# Reviewing a minibinder interface on a PqqD family peptide chaperone

Target, the HPr-rel-A system PqqD family peptide chaperone from Kineobactrum sediminis (possibly one domain of it): MTVIEAECGLALAAYGVRWRAWDDATVIYDPISGDTHRIDKPSGAMLRALSEQGAMETARLRARVDPSGDEAHFLAVAGLLLDLDVLEQA

Starting design, an 88-residue minibinder: SLPKTVTVTVTLTSKETGETVTVTVTVTRNNGIVTVTWPEDARPTGVEFNDDDATITLETNKGTFDLDAEEFNKAFEKKVEELVEEQQ

Predicted structure:
Amino acid sequence: MTVIEAECGLALAAYGVRWRAWDDATVIYDPISGDTHRIDKPSGAMLRALSEQGAMETARLRARVDPSGDEAHFLAVAGLLLDLDVLEQA
Amino acid sequence: SLPKTVTVTVTLTSKETGETVTVTVTVTRNNGIVTVTWPEDARPTGVEFNDDDATITLETNKGTFDLDAEEFNKAFEKKVEELVEEQQ
């Protein structure tokens, strides 16, 4: 599992994972692996912010998406998305 | 820790024939992220999301298939929750 710091820059993976947010979940397709991922709605907001606003530091992303939430959980989810090549460091 | 992997059947609709087929996928859950691994013979090489009817179009070596996004989400939710309850 990738451990990330609050100062780490995050971006959507450059090779272009496909994703779509719907009412109850966000679905991600990774064209490299052929795998499909389903993530919860709060975590999907992370993808939307990066898509709309571009790369940003993890602390800034958390402040925009889930400022009242648990930081350790946010970092763990971001780390998992890095491990899955959905996100990349920027 | 314990394996959090389960097999799930998913129903696809062929765009060529309109017939439904079922595919067995492997579903792995990790901290709220659910990963679906498609069998090689039904592994998508391309995907299109269709907002108008909430479907996912899968391009595969065996043809093009539609998957209802809501049915897709329900199948995973139910199976994953059953796995969690068994582990309590």

The site spanned the target's strands around R18, V27 and R38, the loop from W22 to D24, and a helical surface around L80. The binder's third strand paired with the backbone of target T36 and R38, while its fourth and fifth strands and its helix covered the neighbouring sheet. All structures and binding effects described here were computed, and none was measured.

## The binder's helix and target R38

The first mutant, E77A, was predicted to bind about as well as the starting design. Binder E77 had formed a salt bridge with target R38, which alanine hardly reached. Exposed ion pairs compete with water and often contribute little, which may explain the indifference. The starting design remained the running best.

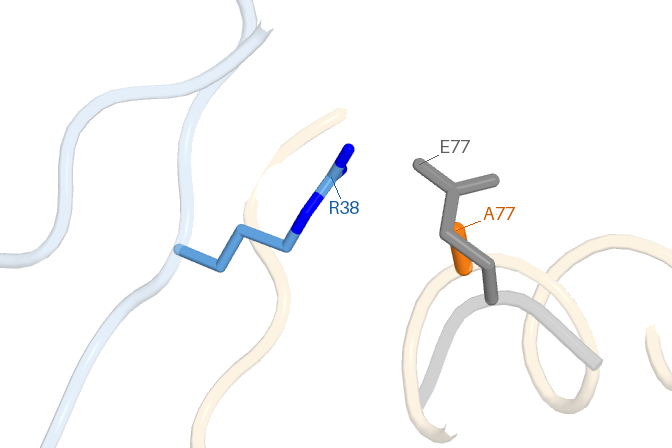
E77A beside target R38, with the old side chain in gray, the new one in orange and target residues in blue. In every panel, a dashed line is a polar contact in that particular model; only those that persist from model to model count as bonds in the text.

F76L also came out level in the prediction and was not kept. The phenylalanine had made no lasting contact with the target, whereas leucine rested against target R38. Binder N73 gained a hydrogen bond to that arginine, but binder F72 lost touch with target V27, so the changes may have cancelled.

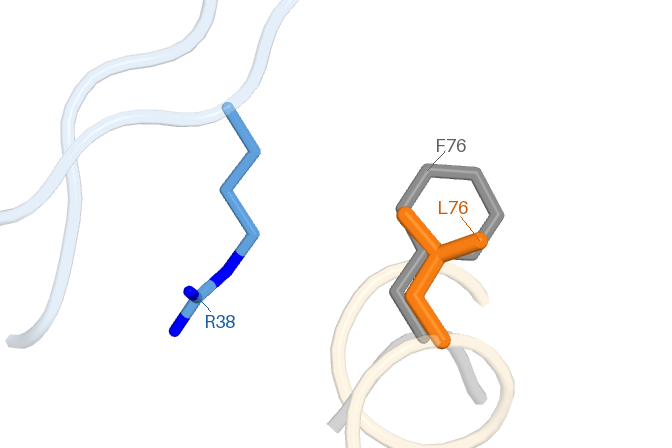
F76L beside target R38.

N73F was predicted to bind far more tightly and became the running best. The asparagine had touched only target A25, but the ring lay across target V27, T36, H37 and R38. Binder L58 also reached target Y29, while the salt bridge from binder E77 disappeared. A broad nonpolar side chain probably suited this patch because it could cover both the sheet and the hydrocarbon stem of the arginine.

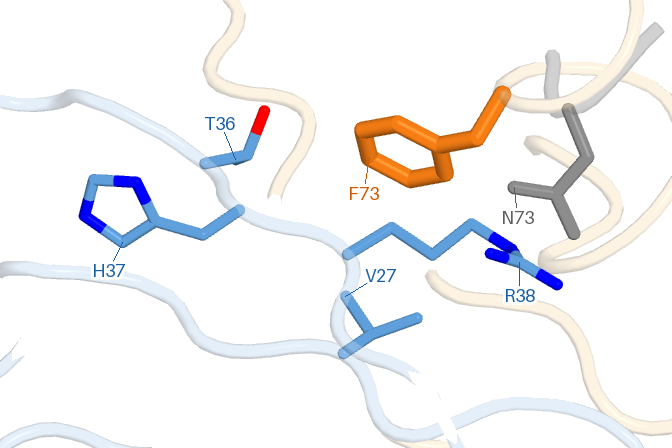
N73F among target V27, T36, H37 and R38, with the old binder laid onto the new pose.

A mutant combining A69V and F73I was predicted to bind worse and was dropped. Binder position 69 moved from target W22 to V27, and isoleucine at 73 kept only V27 of the ring's partners. The E77 salt bridge returned, evidently without making up the difference. Reduced coverage at 73 is a plausible cause, although neither swap was tried alone.

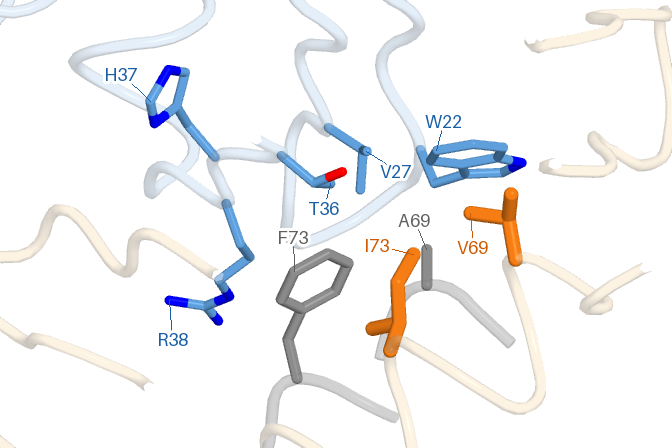
F73I and A69V with target W22, V27, T36, H37 and R38.

## The pairing strand and the loop before it

T35H came out far behind in the prediction and was rejected. Binder T35 had lain against target D35 and H37 and hydrogen bonded to the latter. With histidine, the complex could not be modelled with confidence, so its contacts offered no explanation. A bulkier side chain may have crowded the paired strands, and threonine's hydroxyl was also gone.

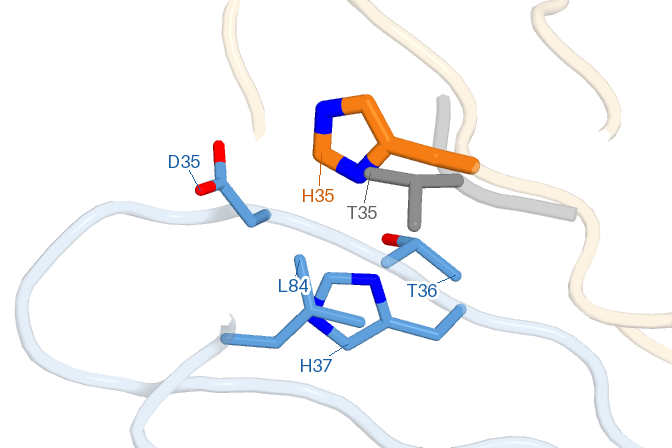
T35H near target D35, T36, H37 and L84.

N31T was predicted to improve binding and was carried forward with F73. In this binder loop, asparagine had reached only target L80, while threonine also met A76 and V77. Binder T28 and I33 gained contacts on the same helical surface, though binder N30 lost its contact with L80. Threonine's methyl group likely matched this nonpolar patch better than an amide did.

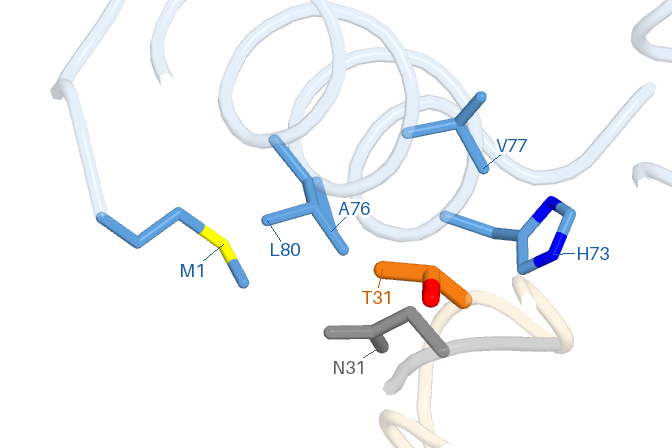
N31T near target H73, A76, V77 and L80.

## The target's R18 strand and W22 loop

A54K left predicted binding essentially unchanged and was not retained. Lysine preserved alanine's contact with target W22 and added a salt bridge to target D23, while binder R43 and I56 each lost an interaction. Complementary charge was not enough here, perhaps because of the cost of immobilising a flexible, well-hydrated side chain.

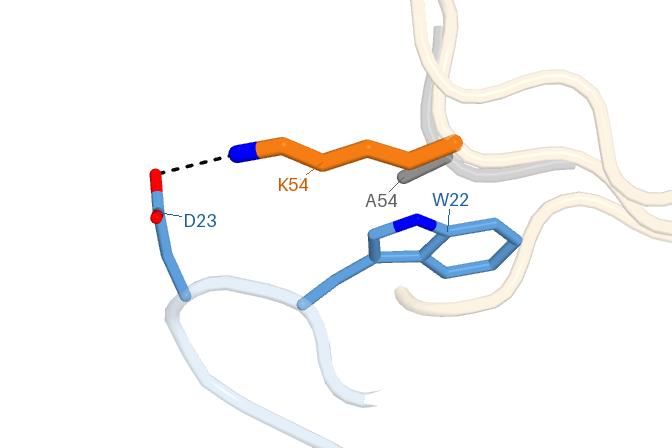
A54K beside target W22 and D23.

G46D with E77L was predicted to be harmless but no help, and the running best stood. Binder G46 had only grazed target Y29, whereas aspartate formed a salt bridge with target R18, and its backbone hydrogen bonded to Y29. Leucine at 77 gave up the bridge to target R38 and found no stable partner. The gain and loss may have offset each other, or both may have been small.

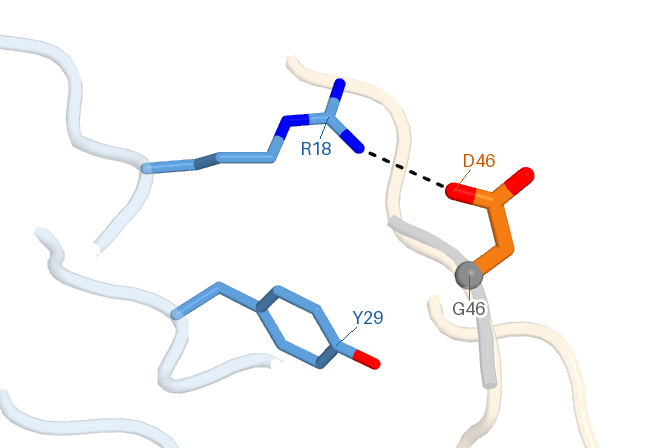
G46D beside target R18 and Y29.

A54Q with A69E came out ahead in the prediction, and both swaps joined the running best. Like the alanines they replaced, both residues touched target W22. Binder Q54 additionally hydrogen bonded to the backbone and side chain of target D23. Binder E69 formed a salt bridge with target R38, despite lying near the like-charged target D24. These longer side chains may have helped by covering the tryptophan with their stems while their tips found polar partners, but the credit could not be divided between them.

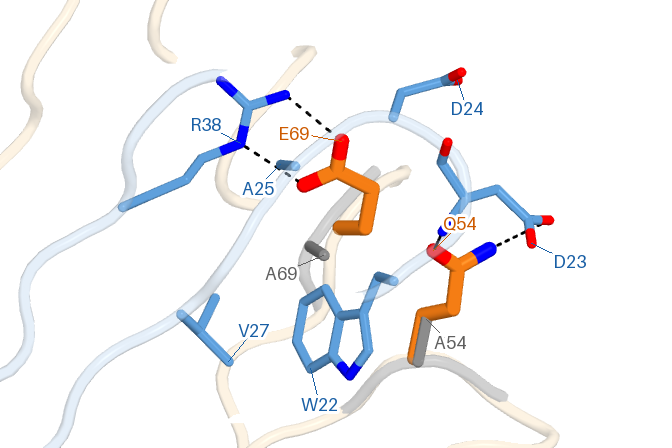
A69E and A54Q with target W22, D23, D24 and R38.

## Both ends of the pairing strand

R43L made no appreciable difference to predicted binding and was set aside. Binder R43 had leaned on target S33, which leucine scarcely brushed, and only small contact shifts occurred nearby. This loop position appeared to be peripheral.

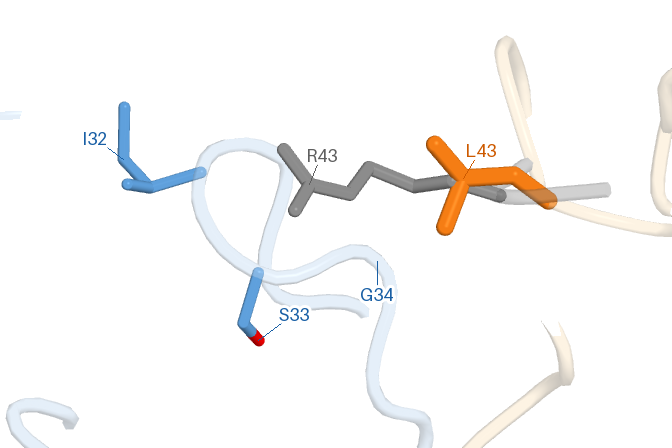
R43L near target I32, S33 and G34.

The mutant carrying I33Y and V47Q was predicted to bind more weakly and was discarded. Binder I33 had nestled among target I39, V77, L80 and L81. Tyrosine kept I39 and L80 and hydrogen bonded to target S43, but left V77 and L81. Binder T31 also lost target A76 and V77, and binder N30 lost its backbone hydrogen bond to target H73. At binder position 47, glutamine stayed on target Y29 and replaced valine's nonpolar contact with target R18 by a hydrogen bond. The large ring may have pushed the loop off the helix, though the glutamine could have contributed to the decline.

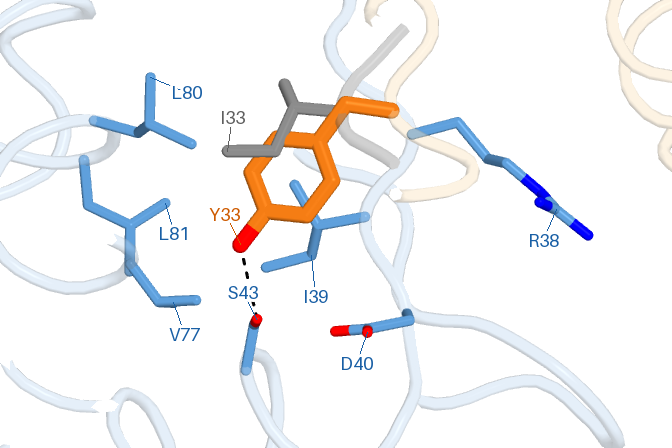
I33Y among target I39, S43, V77, L80 and L81.

I33V alone was predicted to be neutral, so isoleucine stayed. Valine retained target I39, V77 and L80 and lost only L81. A compact branched side chain seemed sufficient for this pocket, even without reaching its full extent.

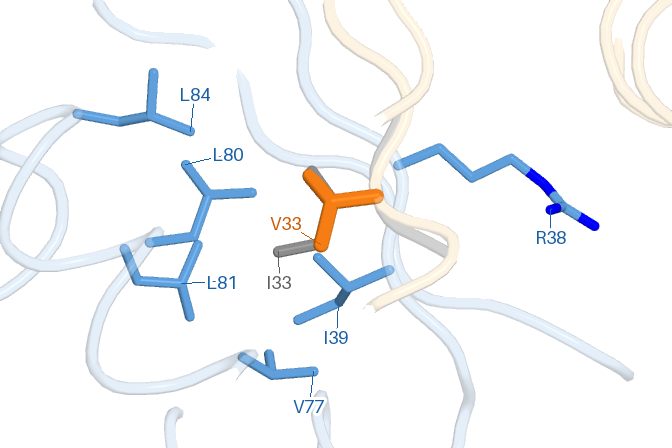
I33V among target I39, V77, L80 and L81.

T37Y with P44E was predicted to impair binding severely, and neither swap was kept. Tyrosine touched target D35 as binder T37 had. Binder P44 had rested on target G34 and made a backbone hydrogen bond to target Y29, but glutamate had no persistent contact. Losses extended to binder N30, R43 and I56. Removing proline may have loosened a loop that positioned its neighbours, although the tyrosine's bulk could not be ruled out.

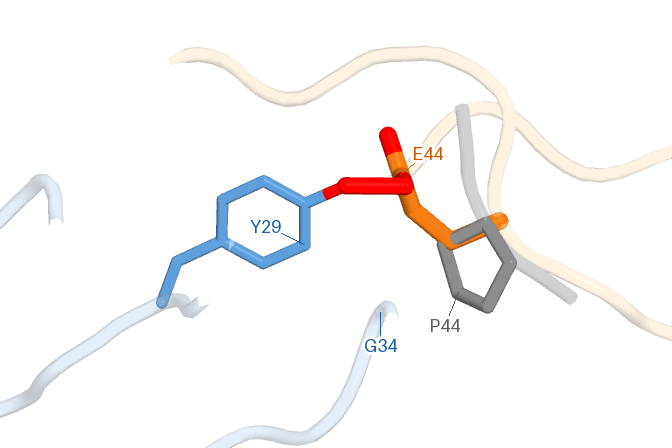
P44E near target Y29 and G34.

## Across the target's sheet

With D51N, the design was predicted to bind much as before, and the swap was not adopted. Binder position 51 lost its salt bridge to target R20 but still lay against that residue and hydrogen bonded to target W22. Shape and hydrogen bonding apparently mattered more than charge.

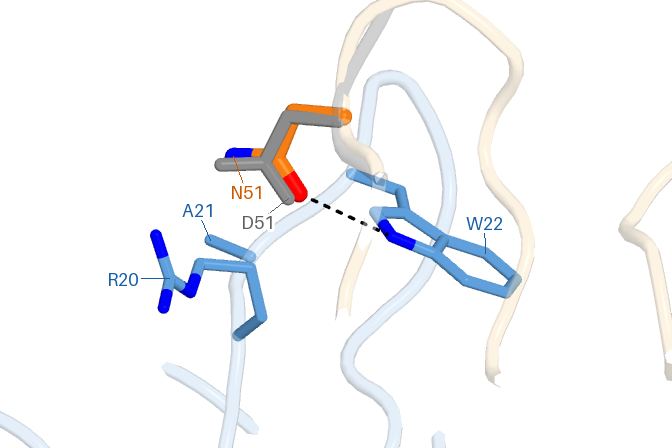
D51N beside target R20 and W22.

L58M with E69D tied with the running best in the prediction and did not replace it. Methionine added target T36 to leucine's contact with target Y29. The shorter aspartate kept the salt bridge to target R38, but no longer touched target W22 or sat close to D24. Binder F49 picked up W22, while binder F73 lost R38 and P44 lost its hydrogen bond to Y29. The interface seemed able to absorb this rearrangement.

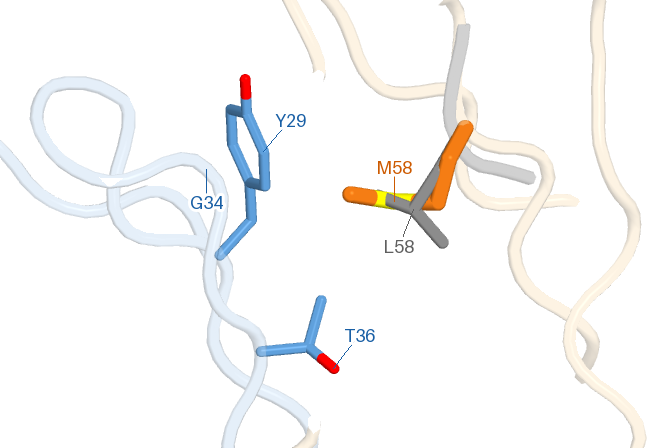
L58M near target Y29, G34 and T36.

T35L was predicted to be very harmful and was rejected. Leucine removed the hydroxyl that had bonded to target H37, and, as with histidine, no reliable binding arrangement emerged. The similar outcomes of a polar and a nonpolar replacement suggested a need for threonine's small size, strand-favoring branched shape or hydrogen bond.

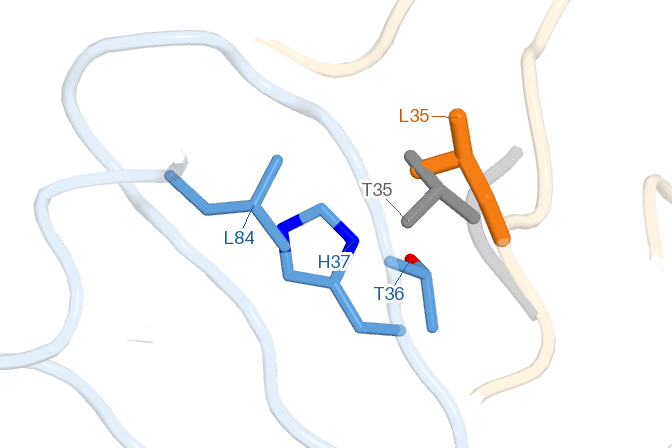
T35L near target T36, H37 and L84.

V34L with E69T was predicted to bind worse and was dropped. Binder position 34 kept its backbone pairing with target R38. Threonine at 69 touched target W22 and V27 but could not form the salt bridge to R38, and binder T28, N30 and T31 lost interactions with the target's helical surface. Both mutants with a neutral branched residue at 69 thus fell behind, but each carried another swap that could have been responsible.

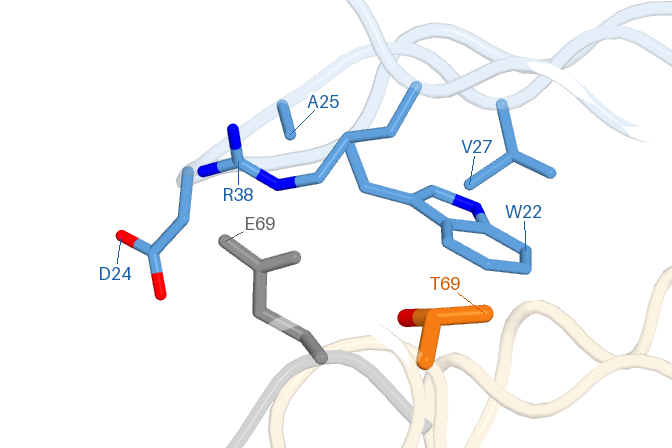
E69T with target W22, D24, V27 and R38.

L67I had no clear effect on predicted binding and was not kept. Binder L67 had been at the fringe of target W22 and T36, and isoleucine made no consistent contact. Binder I56 also let go of T36 without evident cost.

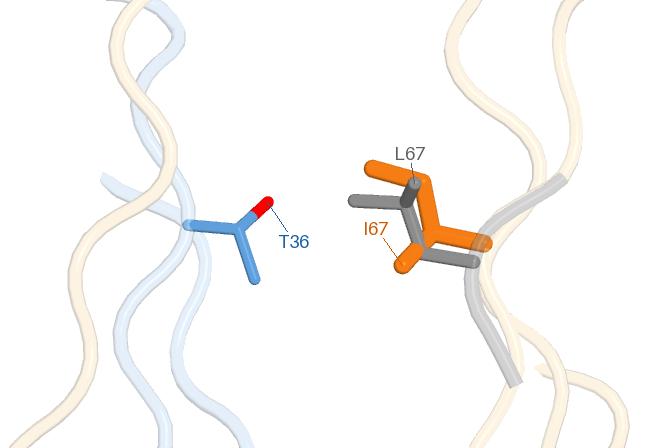
L67I near target T36.

## The resulting interface

The best design overall carried N31T, A54Q, A69E and N73F. It came out far ahead of the start in the prediction, with a confidently modelled interface.

Its sequence: SLPKTVTVTVTLTSKETGETVTVTVTVTRNTGIVTVTWPEDARPTGVEFNDDDQTITLETNKGTFDLDEEEFFKAFEKKVEELVEEQQ

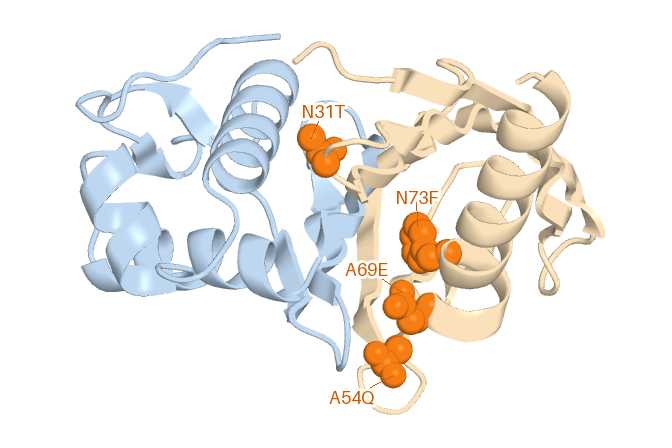
The whole final complex, with the target in pale blue, the binder in pale orange and side chains that differ from the start as orange spheres.

The predictions favored a binder whose V34 and V36 paired with the backbone of target R38 and T36, with threonine at binder 35 facing target H37. Phenylalanine at binder 73 gave the largest predicted gain, although only its contact with target R38 persisted in the final model. Against the nonpolar surface around target V77 and L80, they favored threonine at binder 31 and isoleucine or valine at 33. Around target W22, D23 and R38, they favored glutamine at binder 54 together with an acidic residue at 69. Binder F49 covered target R18 to R20 and V27, but was never varied.

The clearest thing to avoid was a larger residue at binder 35. On the less certain evidence of paired swaps, the predictions also argued against a bulky ring at binder 33, losing the ring at 73 and replacing P44. Adding or removing a salt bridge at binder 51, 54 or 77 changed little, so the predictions favored close side-chain fit over charge pairing alone.